# Minibinder mutations against a mycobacterial STAS domain

The target is a STAS domain-containing protein from Mycobacteriaceae.

Target sequence: MAVVSFTGTLDMRTTPQLMHALDAVIAQQPSAVIADLSSVDFMASAGMTVLITADEKCSAQTRFGVVTPDPITSRPMRLIGLHDFVSMFETLDEAVTALGGDDQPEPDQPSSAAPPPEPAPS

Starting binder: ELPRLNYKVEVYTKDGKVVIDLEINGYRFIFTLPFKGAKVKVFEGPNGLSIIIYDDDDPDDFLYFEFFAEDFERQVEEYKDFFKLLGDRFRVYQ

Predicted starting complex, target first:
């Protein structure tokens, strides 16, 4: 199992660093790869492209997950439906538990409708 | 002179959904978002464009796109897989 952490702004200027680090760990064919984005303070669409690419490269031999506790990263991922294709976790501990297990990948939290705080009804 | 990206942006409502019609250097991106209305902001920088699309009803729901003049055609290829998540609502033309 390998964990790659990124800090700061994740955009087209910085995504090559993340992709390079992910490529290096994926090439060693670990049981799982975790992209820890908990210290990311902004994510452009290029960041999501890197995550899609990394998930595709992991394929059948390596499990892939992403740690996105902050709405600044998790909201845009959910808006485009990325959560249906890439496993997302709120904490690194949750990701390690889920991807280190042999047989039970979930449970996603029972409250899958973690309410983005719906704006107060007008 | 650093080549600038030529662009046009149109935002309109069709059938109760927001349509974004974006043309950059002859590539046309047409897609629909699950917003009932949107605002678009375009920022020109020294290296390219930044484009933000906000939901009128919740500005914390937005998409942020970057297009660099350098290697623009490669960036179009990288975005293809991302935009396939949006289904048939998105097209790239040349």
């Amino acid at each position: 199992m390998a964990v790659v952490s990124f800090t700061g702004t994740l955009d087209m200027r910085t995504t090559p660093q993340l992709m390079h680090a992910l490529d290096a760990v994926i090439a060693q064919q670990p049981s799982a790869v975790i992209a820890d984005l908990s210290s990311v303070d902004f994510m452009a669409s290029a960041g999501m492209t890197v995550l899609i690419t990394a998930d595709e490269k992991c394929s059948a031999q390596t499990r892939f997950g992403v740690v996105t506790p902050d709405p600044i990263t998790s909201r845009p991922m959910r808006l485009i439906g990325l959560h249906d294709f890439v496993s997302m976790f709120e904490t690194l501990d949750e990701a390690v538990t889920a991807l280190g297990g042999d047989d039970q990948p979930e449970p996603d939290q029972p409250s899958s409708a973690a309410p983005p705080p719906e704006p107060a009804p007008s | 002179e650093l080549p600038r990206l030529n662009y046009k942006v149109e935002v309109y409502t069709k059938d109760g959904k927001v349509v974004i019609d974006l043309e950059i250097n002859g590539y046309r991106f047409i897609f629909t978002l699950p917003f009932k209305g949107a605002k678009v902001k375009v920022f020109e920088g020294p290296n390219g464009l930044s484009i933000i699309i906000y939901d009128d009803d919740d500005p914390d729901d937005f998409l942020y796109f970057e297009f660099f003049a350098e290697d623009f055609e490669r960036q179009v290829e990288e975005y293809k897989d991302f935009f396939k998540l949006l289904g048939d609502r998105f097209r790239v033309y040349q």

All structures and effects on binding here are computed, not measured.

## Round 1

The binder's L63, on strand 6, packs against target L79 and I80. Is predicted binding lost with L63D?

Prediction: Yes, it declines steeply, and no reliable pose emerges. A charged carboxylate probably cannot settle against these two hydrophobic side chains.

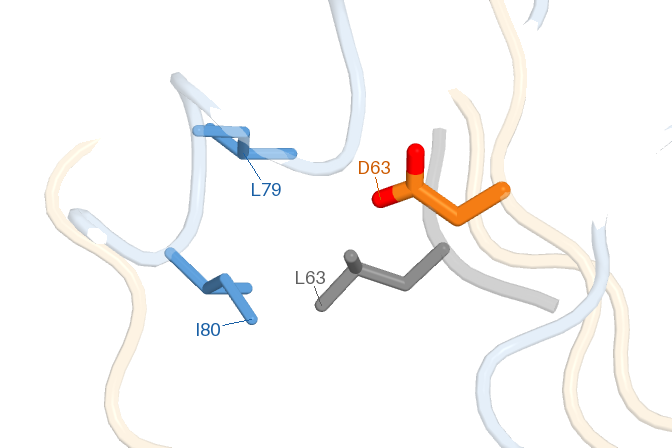
L63D, overlaid on the parent's pose, with the old side chain gray, the new one orange and target L79 and I80 blue. Only one of the repeated predictions is pictured each time, with dashes for its possible hydrogen bonds; the text counts only contacts that most of the models share.

## Round 2

On strand 6, binder E66 lies against target M12 and A44 and hydrogen-bonds to M12's backbone, despite the like-charged D11 nearby. E78, on helix 1, has no lasting contact. Where does E66G/E78K stand relative to the parent?

Prediction: Far behind, with its placement uncertain. Glycine removes the hydrogen-bonding side chain and may loosen the strand, though E78K could contribute.

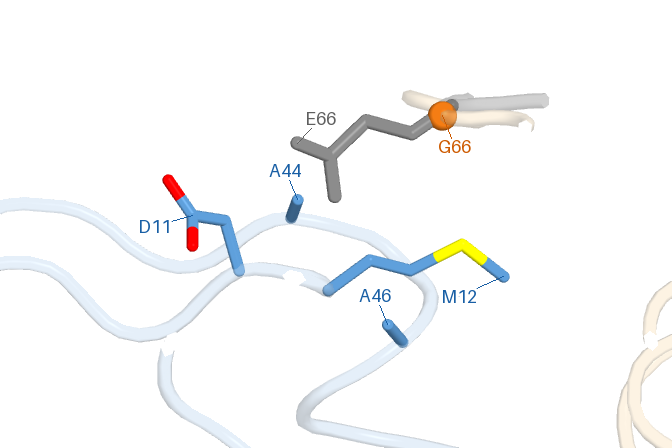
E66G, overlaid on the parent's pose, with target D11, M12, A44 and A46.

## Round 3

Binder F62 rests on target F42 and I72, and its strand neighbor F65 on target S45. Does F62V/F65R affect modelled binding?

Prediction: It seems to: binding weakens, and no dependable pose remains. Losing two aromatic rings plausibly strips away nonpolar packing, but their shares cannot be separated.

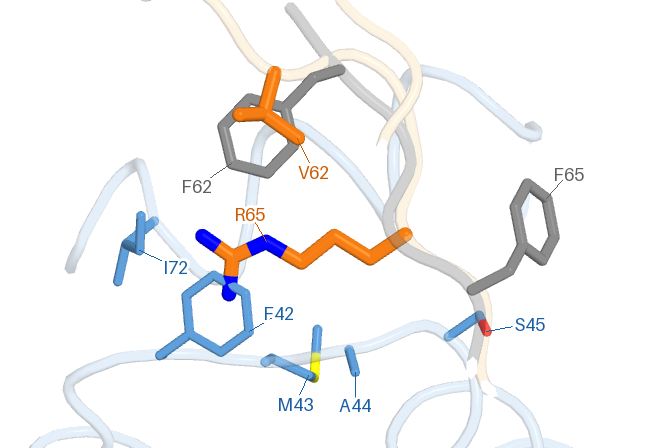
F62V/F65R, overlaid on the parent's pose, with target F42, M43, A44, S45 and I72.

## Round 4

The binder's loop residue F35 touches target L79, while S50, on strand 5, has no steady partner. Y64 packs against target F42 and A44 and shares a backbone hydrogen bond with S45. Does F35L/S50D/Y64F give better predicted affinity than the parent has?

Prediction: Yes, better affinity, and this becomes the parent. L35 and F64 keep the old contacts and D50 adds none, so contacts do not explain the gain or single out a mutation.

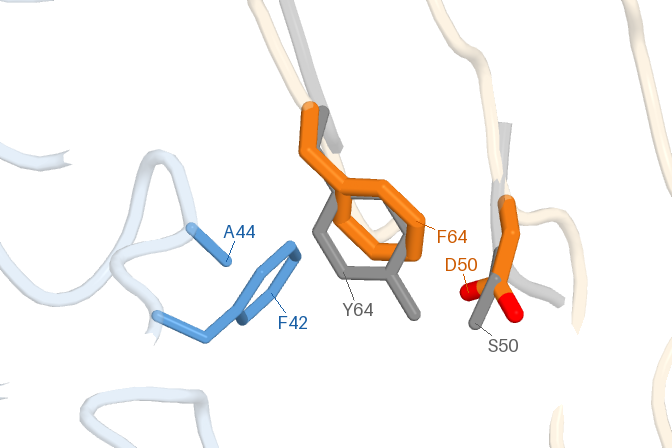
Y64F and S50D, with target F42 and A44.

## Round 5

Binder F64 covers target F42 and A44, while E66 bonds to target M12's backbone beside D11. Is this a worse binder after F64N/E66R?

Prediction: Yes, it binds worse. R66 forms a salt bridge with target D11 but gives up the bond to M12, and N64 loses A44. The pose shifts, taking binder L63 off target P76 and L79. The new charge pair apparently cannot repay these losses.

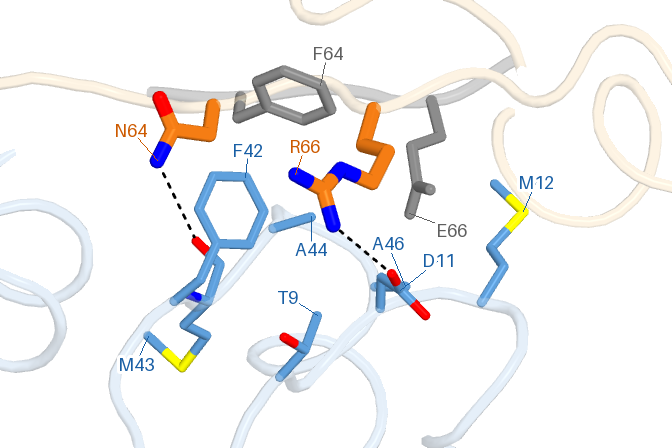
F64N/E66R, with target residues including D11, M12, F42 and A44.

## Round 6

Binder F68, on strand 6, leans on target M12. Is predicted binding lost with F68Y?

Prediction: No, it is gained, and Y68 carries forward. The M12 contact persists, while on helix 1 binder Y79 now packs against target S45, and F83 against M48 and T49. The benefit may be indirect, through a better-seated helix.

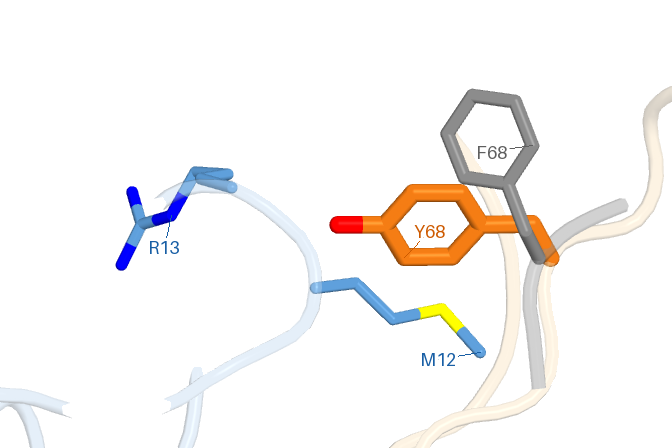
F68Y, with target M12 and R13.

## Round 7

Binder D50 has no regular contact with the target. Where does D50Y stand relative to the parent?

Prediction: Behind it. Y50 hydrogen-bonds to target R13, but binder Y79 loses its packing on target S45 and T49, and F83 on M48. The helix contacts seem to matter more than the added bond.

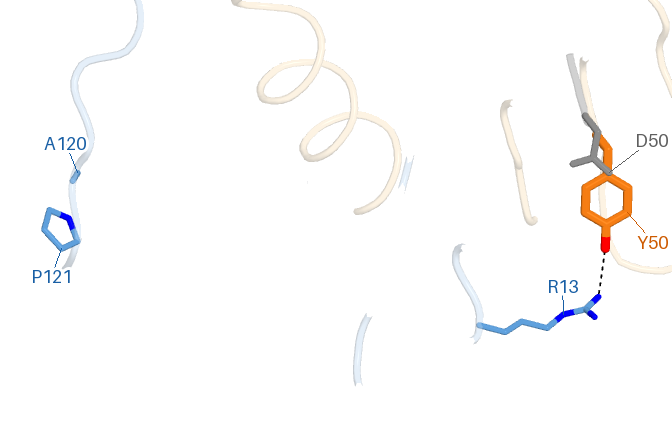
D50Y, with target R13, A120 and P121.

## Round 8

The same strand 5 aspartate, without a steady partner, now becomes leucine. Does D50L affect modelled binding?

Prediction: It seems to: binding weakens drastically, leaving no trustworthy pose. Contacts offer no explanation, though both replacements suggest that this position disfavors bulkier, more hydrophobic side chains.

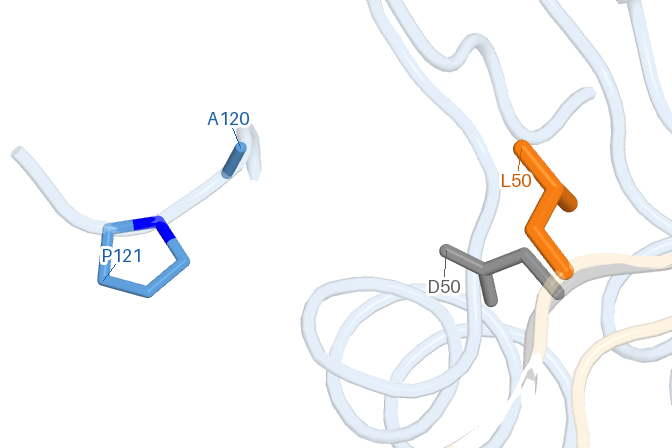
D50L, with target A120 and P121.

## Round 9

Binder E66 touches target D11, M12 and A44 and hydrogen-bonds to M12's backbone. Does E66V give better predicted affinity than the parent has?

Prediction: No, far poorer affinity, with no settled pose. Valine removes the like-charge pairing with D11 but cannot make the side-chain hydrogen bond. This lone mutation suggests that glutamate's reach and polar tip outweigh the repulsion.

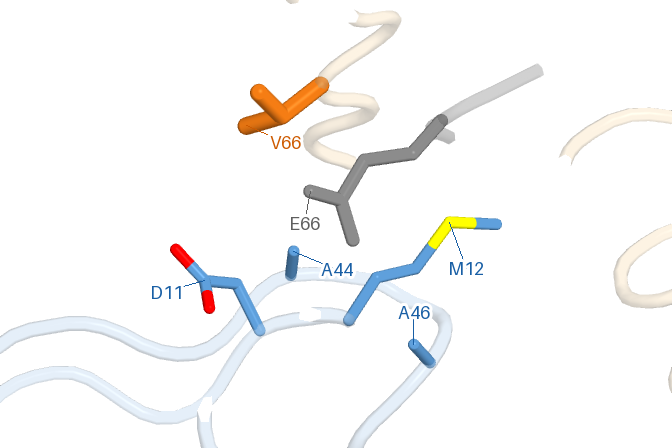
E66V, with target D11, M12, A44 and A46.

## Round 10

Binder L85, on helix 1, meets the target's F85. Is this a worse binder after L85F?

Prediction: Yes, it binds worse. The new ring keeps that contact and reaches target I52, yet binder Y79 loses packing on target S45 and T49, and F83 on M48. The extra bulk may nudge the helix out of place.

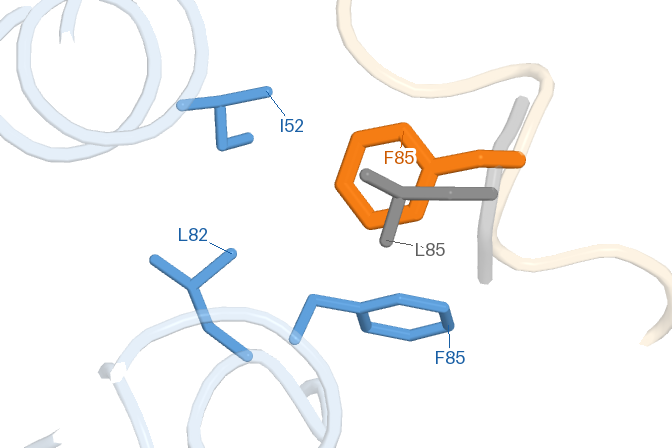
L85F, with target I52, L82 and F85.

## Round 11

Binder E66 and Y68 both touch target M12, with E66 also bonding to its backbone near D11. Is predicted binding lost with E66N/Y68D?

Prediction: Yes, it declines sharply, and the pose is unresolved. Asparagine may be too short to preserve the bond, and aspartate may suit methionine poorly; either could be responsible.

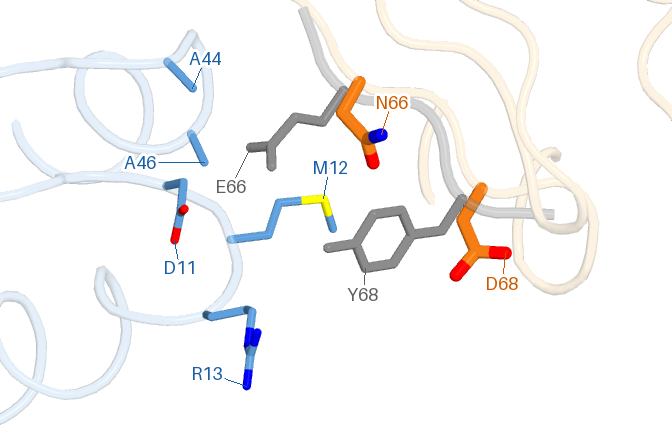
E66N/Y68D, with target residues including D11, M12 and R13.

## Round 12

Binder F43, on strand 4, has no consistent contact, while F62 packs against target F42 and I72. Where does F43Y/F62I stand relative to the parent?

Prediction: Behind it. Y43 still has no steady partner, and I62 leaves both of the old ones, only grazing target P76 and L79. As in round 3, a branched side chain may lack the ring's reach, although neither round isolates position 62.

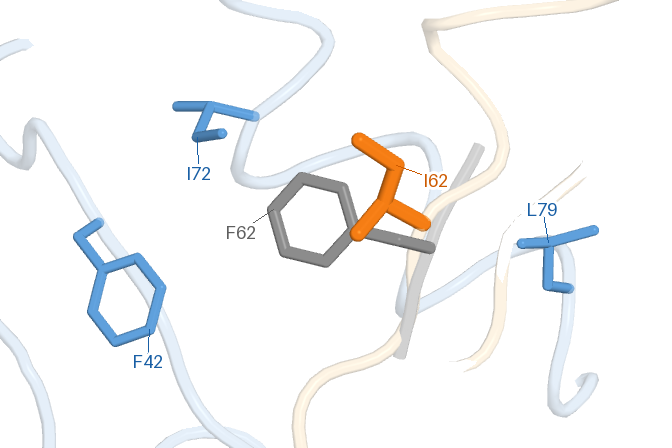
F62I, with target F42, I72 and L79.

## Round 13

The binder's I52, on strand 5, makes no lasting contact, and its F82, on helix 1, rests on target T49. Does I52K/F82L affect modelled binding?

Prediction: It seems to: binding improves, making this the parent. Binder L82 touches target T49 and I52, while K52 has no steady partner. Binder F65 gains target M48 and I80, and E66 adds a backbone hydrogen bond with S45. The smaller leucine may let the surfaces close together, though K52 could also help.

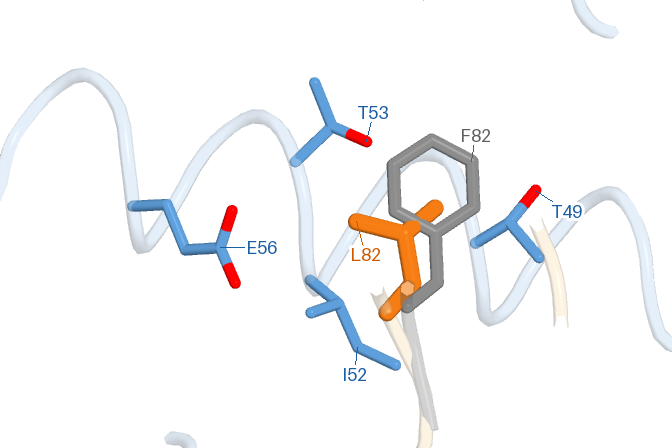
F82L, with target T49, I52, T53 and E56.

## Round 14

Binder L35 touches target L79, F65 nestles against target S45, M48 and I80, and L85 meets target F85. Does L35F/F65Y/L85K give better predicted affinity than the parent has?

Prediction: No, much poorer affinity. F35 and K85 keep their partners, but Y65 loses target I80, and binder Y79 and F83 shed contacts around target M48 and T49. A hydroxyl or a charge probably fits these nonpolar surfaces badly, but no single mutation can be blamed.

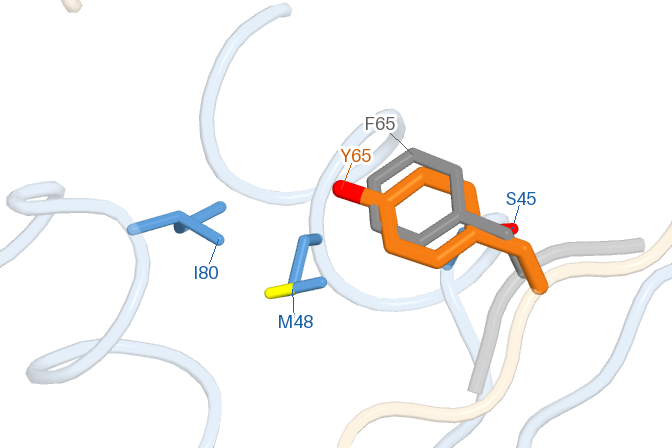
F65Y, with target S45, M48 and I80.

## Round 15

Binder F65 contacts target S45, M48 and I80, while F83 covers target M48, T49 and I52. Is this a worse binder after F65E/F83S?

Prediction: Yes, it binds far worse. E65 only hydrogen-bonds to target S45, S83 has no steady contact, and binder E66 and Y79 lose their bonds to S45. Together the mutations likely hollow out the hydrophobic packing around M48.

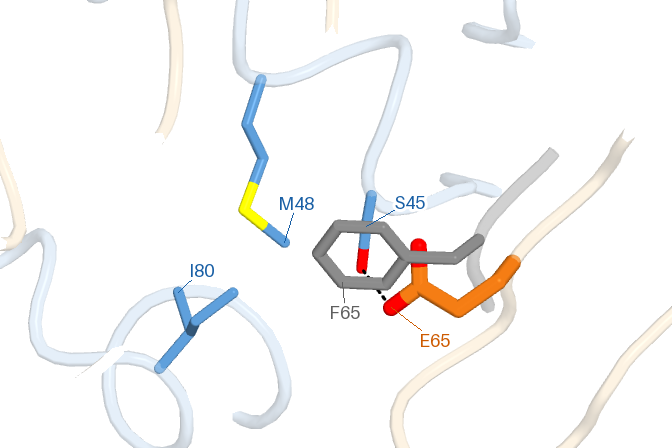
F65E, with target S45, M48 and I80.

## Round 16

Binder Y68 lies against target M12. Is predicted binding lost with Y68S?

Prediction: No, it is about preserved, and the parent keeps Y68. Serine still touches M12, although binder Q75 no longer does. A ring therefore seems dispensable here; the hydroxyl shared with tyrosine might matter, but no contact shows this.

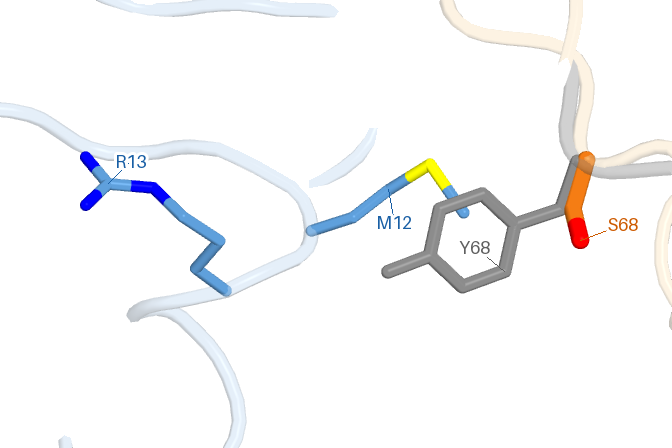
Y68S, with target M12 and R13.

## Round 17

Binder E23, on strand 2, and N47, in a loop, lack steady contacts, while F90, on strand 7, just brushes target I80. Where does E23T/N47D/F90Y stand relative to the parent?

Prediction: Far behind. T23 and Y90 have no stable partner, and D47 only skims target R13. Binder F65 loses target M48 and I80, and E66 its backbone bond with S45. These peripheral mutations may disturb strand 6 indirectly, but which is responsible is unclear.

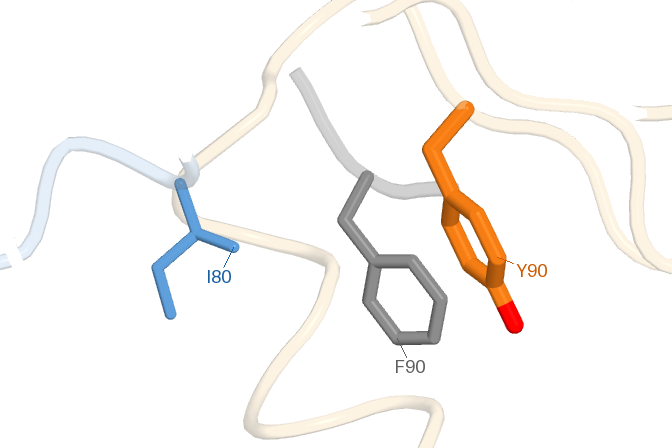
F90Y, with target I80.

## What this target favors

The best design comes from round 13 and carries F35L/S50D/I52K/Y64F/F68Y/F82L. It is predicted to bind far better than the start, with a confidently modelled interface.

Final binder: ELPRLNYKVEVYTKDGKVVIDLEINGYRFIFTLPLKGAKVKVFEGPNGLDIKIYDDDDPDDFLFFEFYAEDFERQVEEYKDLFKLLGDRFRVYQ

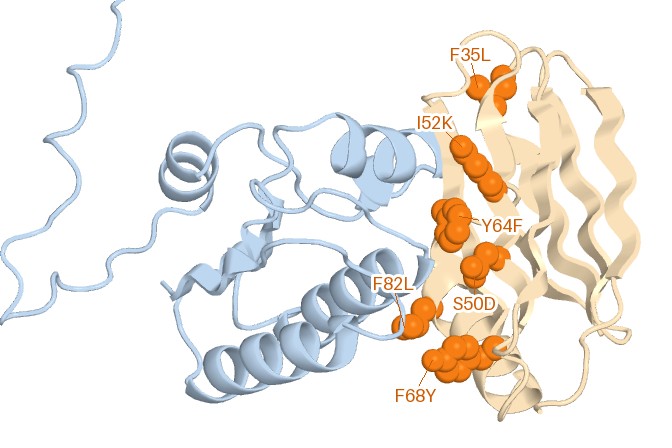
The final complex, with the target pale blue, the binder pale orange and side chains that differ from the start as orange spheres.

The predictions favor a largely hydrophobic strand 6, held by backbone hydrogen bonds to target S45. Binder F62 and F64 cover target F42, L63 meets P76, L79 and I80, and F65 reaches M48 and I80. Position 66 favors glutamate, bonded to target M12's backbone despite nearby D11, while 68 accepts tyrosine or serine.

On helix 1, the predictions favor aromatic Y79 and F83 over the target's S45–I52 stretch, with leucines at 82, 85 and 86. At the edges, binder D58 pairs with target R75, and position 50 does better with aspartate than with tyrosine or leucine.

They disfavor charged or polar residues on the hydrophobic patches, extra bulk at binder position 85, and new polar contacts that come at the expense of existing packing.